# Editing a minibinder against a Chloroflexota response regulator

The target is a response regulator transcription factor from a Chloroflexota bacterium.

Target sequence: MRKARQEEEAVNQGRLEFKDLVIDLNERRVFHDSSEVLLTHTEFDLLAFLASNAGKVLSREKILNHVWGYEYPIETRVIDVHIRNLRRKIEQDPSHPFFILAVPGIGYRFTSAGKLG

Starting binder: LSELQRRAYIVGRFLDDLTAVFMEYFRNGPSPALEATLERLLREAREQRASTEAAIAALSPDEAAERAQLRDIVETYDFIIRNLEELRERVARR

All structures and binding outcomes here are computed predictions, with nothing measured in the laboratory.

## p.Arg13Gln and p.Phe22Gln

Is this variant predicted to bind better than the starting design? Yes, and it becomes the parent sequence. In helix 1, Gln13 lies against target Thr40 as arginine did, while Gln22 grazes target Ile74 where phenylalanine had no steady partner. Binder Asp16 gains a hydrogen bond to the target's Thr42 backbone, which may explain the improvement, though neither edit can be credited alone.

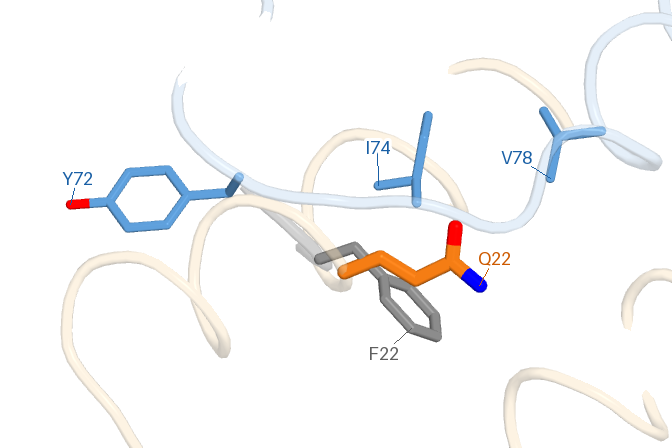
Binder p.Phe22Gln near target Tyr72, Ile74 and Val78, with the old side chain gray, the new one orange and target residues blue. Only one of the repeated predictions is pictured each time, with dashes for its possible hydrogen bonds; only those that persist from model to model count as bonds in the text.

## p.Phe26Glu and p.Glu63Asp

Would these edits change predicted binding relative to the parent sequence? Yes, it is far weaker, and both are dropped. Phe26 in helix 1 rests on target Pro73, which glutamate only brushes. Loop position 63 has no steady contact either way, so the lost nonpolar packing is the likelier cause.

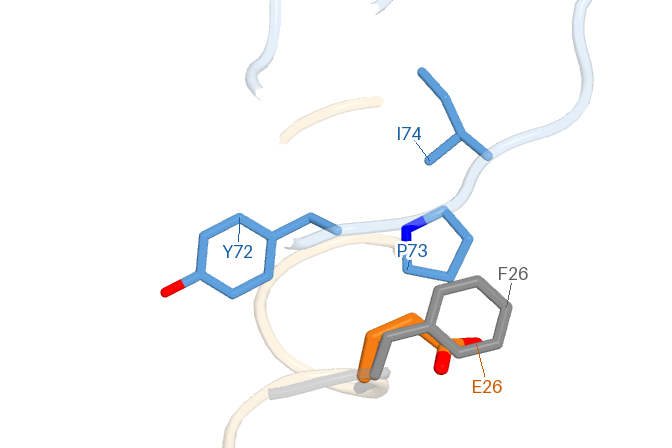
Binder p.Phe26Glu beside target Tyr72, Pro73 and Ile74.

## p.Ala8Ser and p.Gln69Asp

Suppose both edits are present: is the binder predicted to be poorer? No, better, and both join the parent sequence. The old residues hardly reach the target. Ser8 in helix 1 now hydrogen-bonds to target Arg88 and lies against Lys89, while Asp69 in helix 3 packs against Arg88. A hydroxyl and an acid plausibly suit this basic patch.

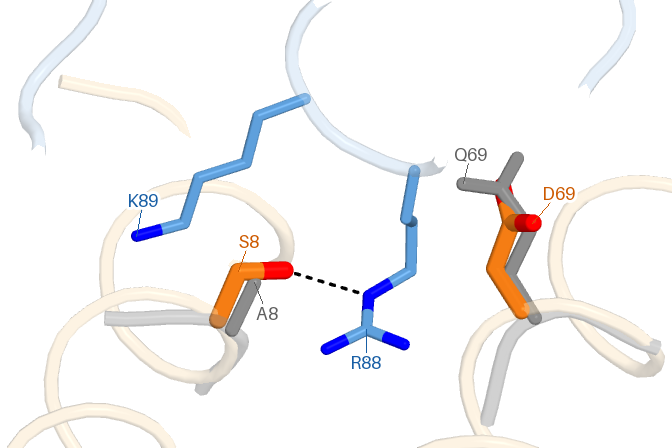
Binder p.Ala8Ser and p.Gln69Asp with target Arg88 and Lys89.

## p.Arg27Tyr and p.Glu75Asp

Is this pair predicted to make the better binder? No, a far worse one, and it is discarded. Arg27 in helix 1 loses its salt bridge to target Glu71, and Glu75 in helix 3 loses its bridge to target Arg84. Tyrosine lacks the charge, and aspartate is probably too short.

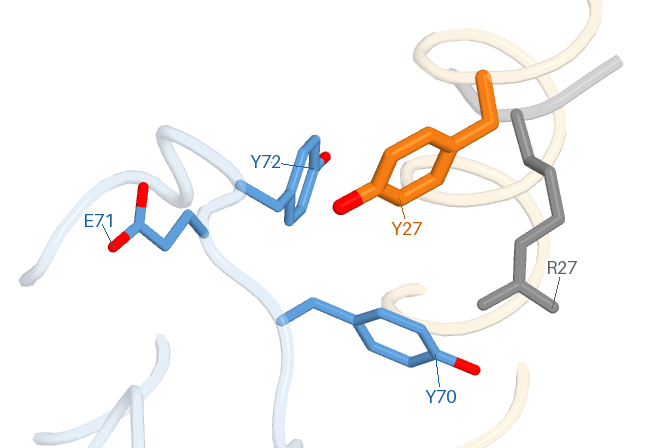
Binder p.Arg27Tyr near target Tyr70, Glu71 and Tyr72.

## p.Gly12Ala and p.Leu15Phe

Would these helix 1 edits alter modelled binding? Yes, it weakens greatly, so the parent sequence stays. Gly12 skims target Thr40, Glu43 and Asn85, and Leu15 sits against target Val81 and His82. Both replacements add bulk and may crowd the interface, but the variant has no reliable pose to inspect.

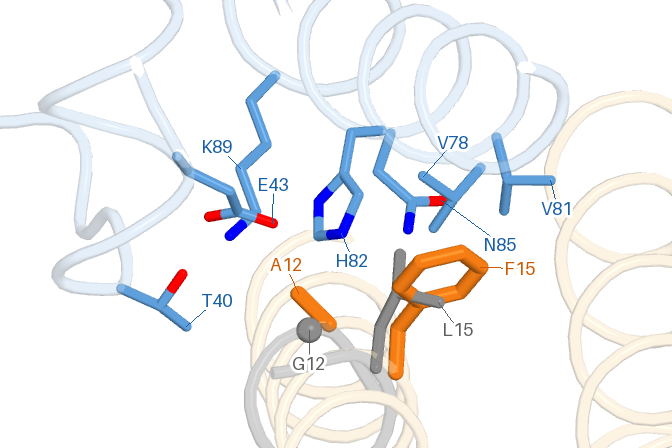
Binder p.Gly12Ala and p.Leu15Phe among target Thr40, Glu43, Val81, His82 and Asn85.

## p.Asp16Glu and p.Met23Leu

With these helix 1 edits, is the binder expected to be poorer? Yes, and neither is kept. Glu16 retains aspartate's hydrogen bonds to target Thr40 and Thr42, and Leu23 meets target Tyr72 as methionine does. The contacts leave the decline unexplained.

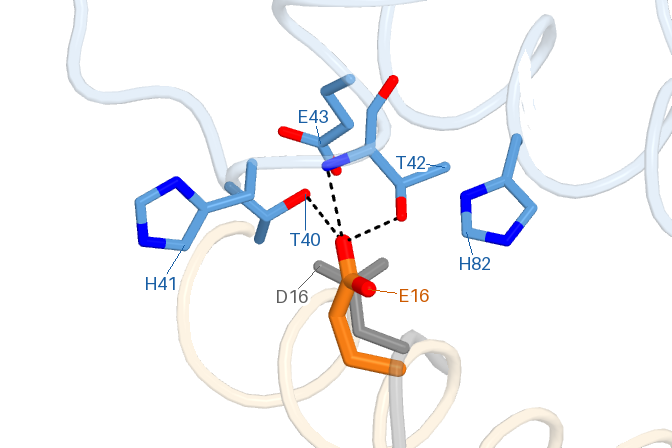
Binder p.Asp16Glu beside target Thr40, His41 and Thr42.

## p.Leu15Phe and p.Ile73Val

Does this variant come out ahead in the predictions? No, far behind, and it is set aside. The edits enlarge the residue facing target Val81 and His82 and shorten the helix 3 residue lying against target Arg88. Either could spoil the fit, but the modelled placement is too uncertain to tell.

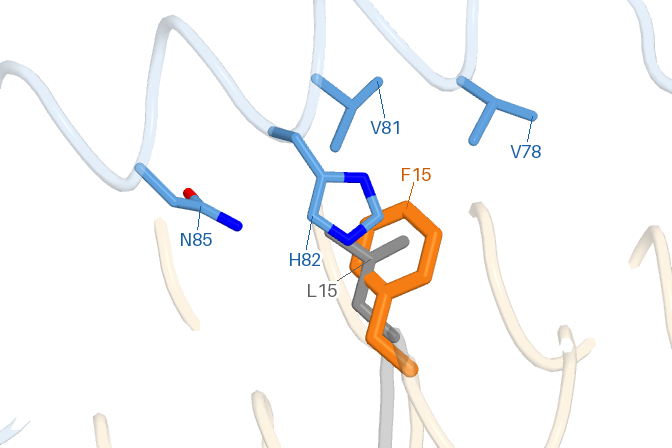
Binder p.Leu15Phe near target Val78, Val81 and His82.

## p.Gln22Ile and p.Arg27Lys

Would predicted binding differ with these edits? No, it is essentially unchanged, and the parent sequence stands. Position 22 still only grazes target Ile74, while Lys27 gives up the salt bridge to target Glu71. That bridge may be dispensable, pointing suspicion at p.Glu75Asp in the earlier step.

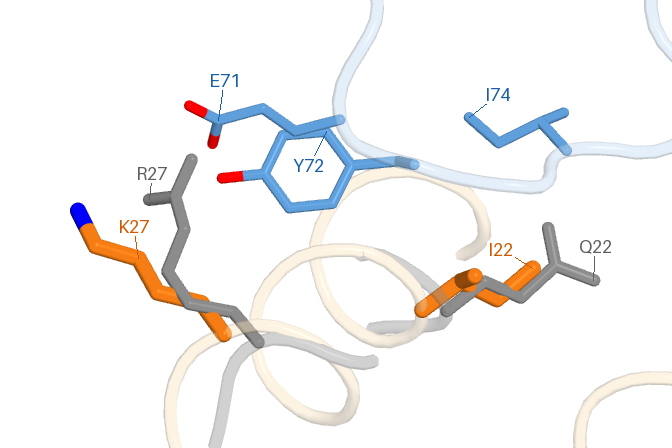
Binder p.Gln22Ile and p.Arg27Lys with target Glu71, Tyr72 and Ile74.

## p.Tyr9Asp and p.Thr76Leu

Suppose the binder carries this pair: is it predicted to be poorer? Yes, much poorer, and the pair is rejected. Tyr9 in helix 1 covers target Leu38, Leu39 and Thr40. Aspartate leaves the leucines and forms a salt bridge with target Lys89, but sits near the like-charged Glu43. In helix 3, Leu76 presses on target Arg77 and Val81, where threonine only brushes Val81. The binder shifts, and Asp16 loses its bonds to target Thr40 and the Thr42 backbone, which the new contacts apparently cannot offset.

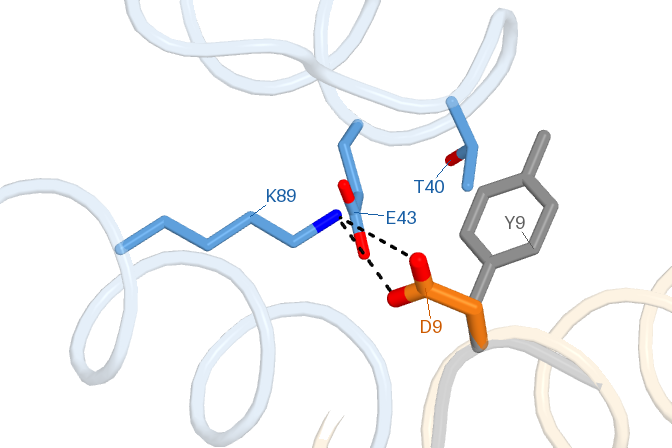
Binder p.Tyr9Asp near target Thr40, Glu43 and Lys89, with the old binder overlaid on the new pose.

## p.Val11Met and p.Leu15Phe

Is this variant the better binder in the model? No, it is far worse and goes no further. Met11 in helix 1, like valine, scarcely touches target Asn85 and Arg88. Phe15 additionally reaches target Val78, but binder Asp72 loses its salt bridge to target Arg84, Ile73 leaves Arg88, and Asp16 loses its backbone bond. Every Phe15 variant so far fares badly, suggesting the ring is too bulky, although it never appears alone.

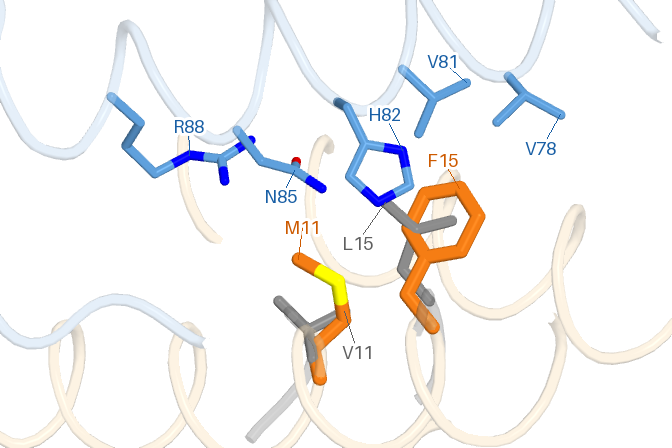
Binder p.Val11Met and p.Leu15Phe with target Val78, Val81, His82, Asn85 and Arg88.

## p.Thr19Ile and p.Asp72Pro

Would these edits affect computed binding? Yes, it is far weaker, with no dependable pose, and both are dropped. Thr19 in helix 1 rests on target Trp68, and Asp72 forms salt bridges with target Arg84 and Arg88. Proline removes that charge and probably distorts helix 3, masking any effect of isoleucine.

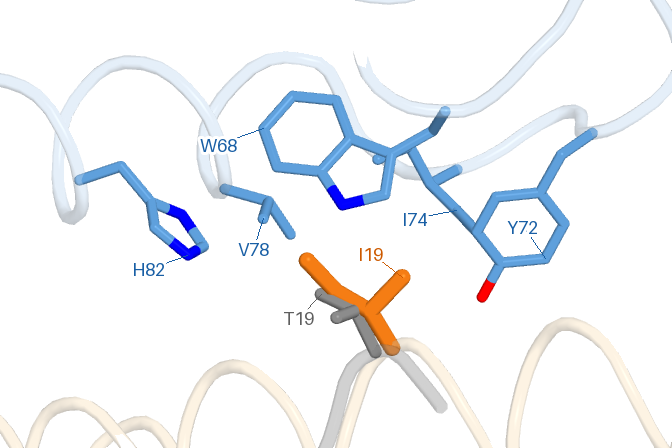
Binder p.Thr19Ile near target Trp68, Tyr72 and Val78.

## p.Met23Phe and p.Asp72Glu

Given this pair, is a poorer binder predicted? Yes, far poorer, so the parent sequence stays. Position 23 moves from target Tyr72 to Tyr70. Glu72 keeps the salt bridge to target Arg88 but loses the one to Arg84, as does binder Glu75. The longer acid may upset this charged network.

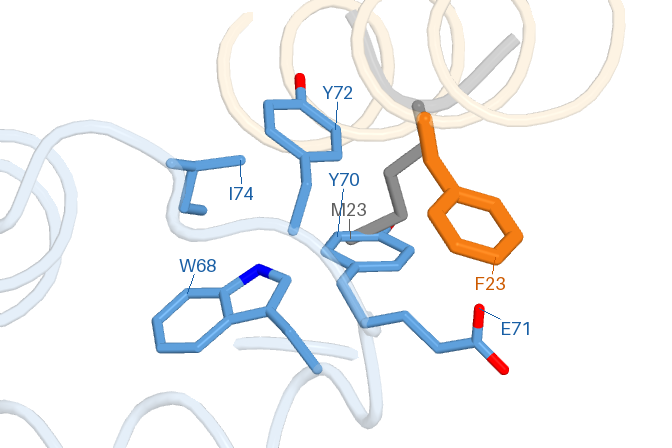
Binder p.Met23Phe near target Trp68, Tyr70 and Tyr72.

## p.Phe14Ala and p.Arg82Glu

Is this variant predicted to be better? Yes, and it becomes the parent sequence. Position 14 in helix 1 has no steady target contact before or after. In helix 3, Glu82 forms a salt bridge with target Arg77, where arginine had no lasting partner. The charge reversal is the likelier contributor, though it is not tested separately.

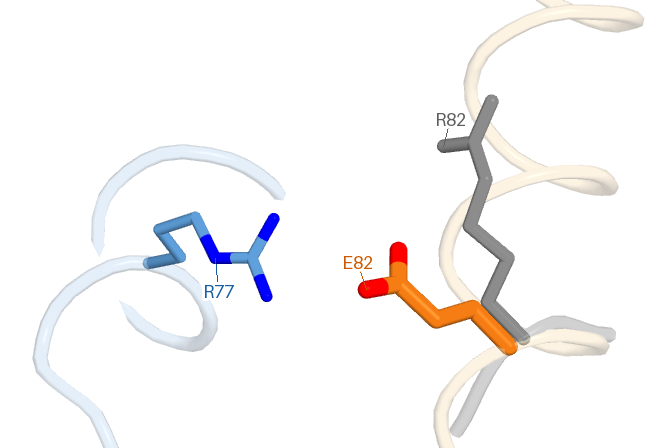
Binder p.Arg82Glu with target Arg77.

## p.Met23Arg and p.Thr76Ser

Would this pair change expected binding? Yes, it is weaker, and neither edit is kept. Ser76 preserves the hydrogen bond threonine now makes to target Arg84. Arg23 trades methionine's packing on target Trp68 and Tyr72 for a bond to the Trp68 backbone, probably a poor exchange on an aromatic surface. Binder Asp16 also loses its backbone bond.

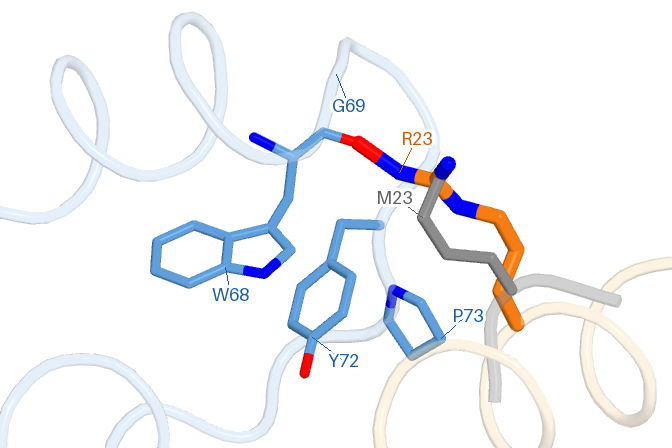
Binder p.Met23Arg beside target Trp68, Gly69 and Tyr72.

## p.Tyr9Ile and p.Gln22Trp

Suppose these edits are made: is the modelled binder poorer? Yes, by a wide margin, and both are discarded. Ile9 keeps target Leu38 but loses Leu39 and Thr40, suggesting tyrosine's broad ring matters. Trp22 lies on target Pro73 and Ile74, replacing the hydrogen bond Gln22 now makes to Tyr72. Binder Asp16 again loses its backbone bond.

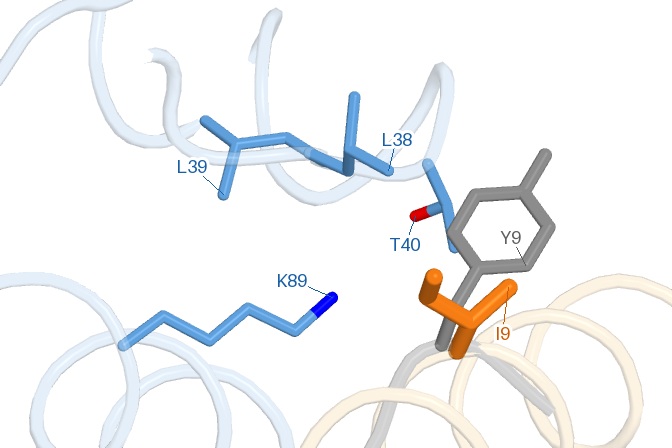
Binder p.Tyr9Ile near target Leu38, Leu39 and Thr40.

## p.Leu1Gly and p.Val11Ile

Is this pair predicted to improve the binder? No, it is worse, and the parent sequence remains. Glycine removes the terminal Leu1 contact with target Leu38, while Ile11, like valine, only skims target Asn85 and Arg88. Binder Met23 leaves target Trp68 and Asp16 loses its backbone bond, so the cost may extend beyond the terminus.

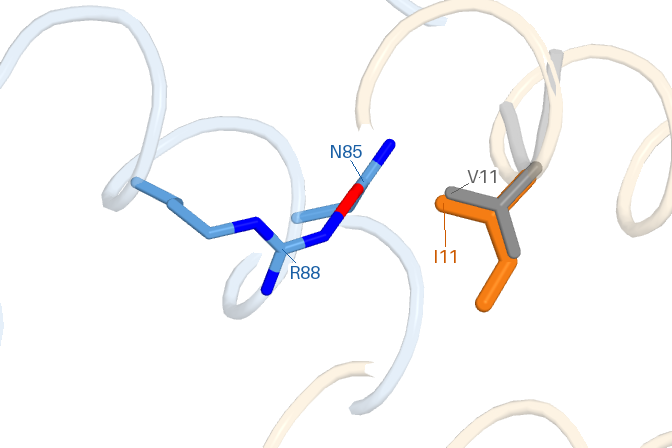
Binder p.Val11Ile near target Asn85 and Arg88.

## The resulting design

The best design carries p.Ala8Ser, p.Arg13Gln, p.Phe14Ala, p.Phe22Gln, p.Gln69Asp and p.Arg82Glu. It is predicted to bind far better than the start, with a confidently modelled interface.

Final binder: LSELQRRSYIVGQALDDLTAVQMEYFRNGPSPALEATLERLLREAREQRASTEAAIAALSPDEAAERADLRDIVETYDFIIENLEELRERVARR

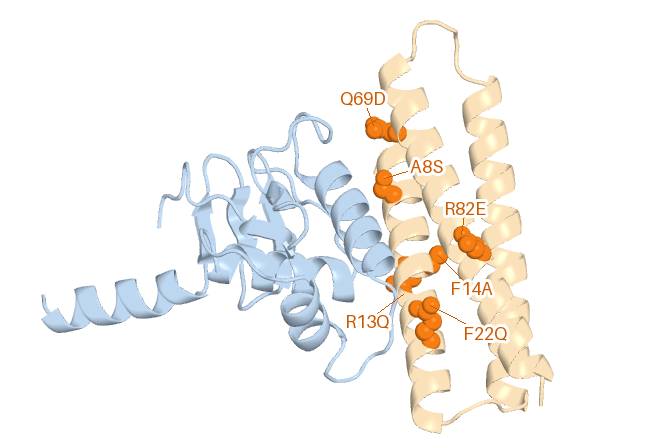
The final complex, with the target pale blue, the binder pale orange and side chains that differ from the start as orange spheres.

## What does this target want from a binder?

The predictions favor acidic and small polar side chains facing the target's arginines. Binder Asp72 pairs with Arg84 and Arg88, Glu75 with Arg84, and Glu82 with Arg77, supported by Ser8, Asp69 and Thr76. Binder Asp16 hydrogen-bonds to target Thr40 and Thr42.

Elsewhere they favor well-fitted packing: binder Leu1 and Tyr9 around target Leu38, Leu15 and Phe79 around Val81, Thr19 and Met23 on Trp68, Phe26 on Pro73, and Ile73 along Arg88.

Because the edits come in pairs, individual blame is inferred. The predictions nevertheless argue against phenylalanine at binder position 15, proline at 72, losing the rings at 9 and 26, replacing Met23, and changing the length of the acids at 16, 72 and 75.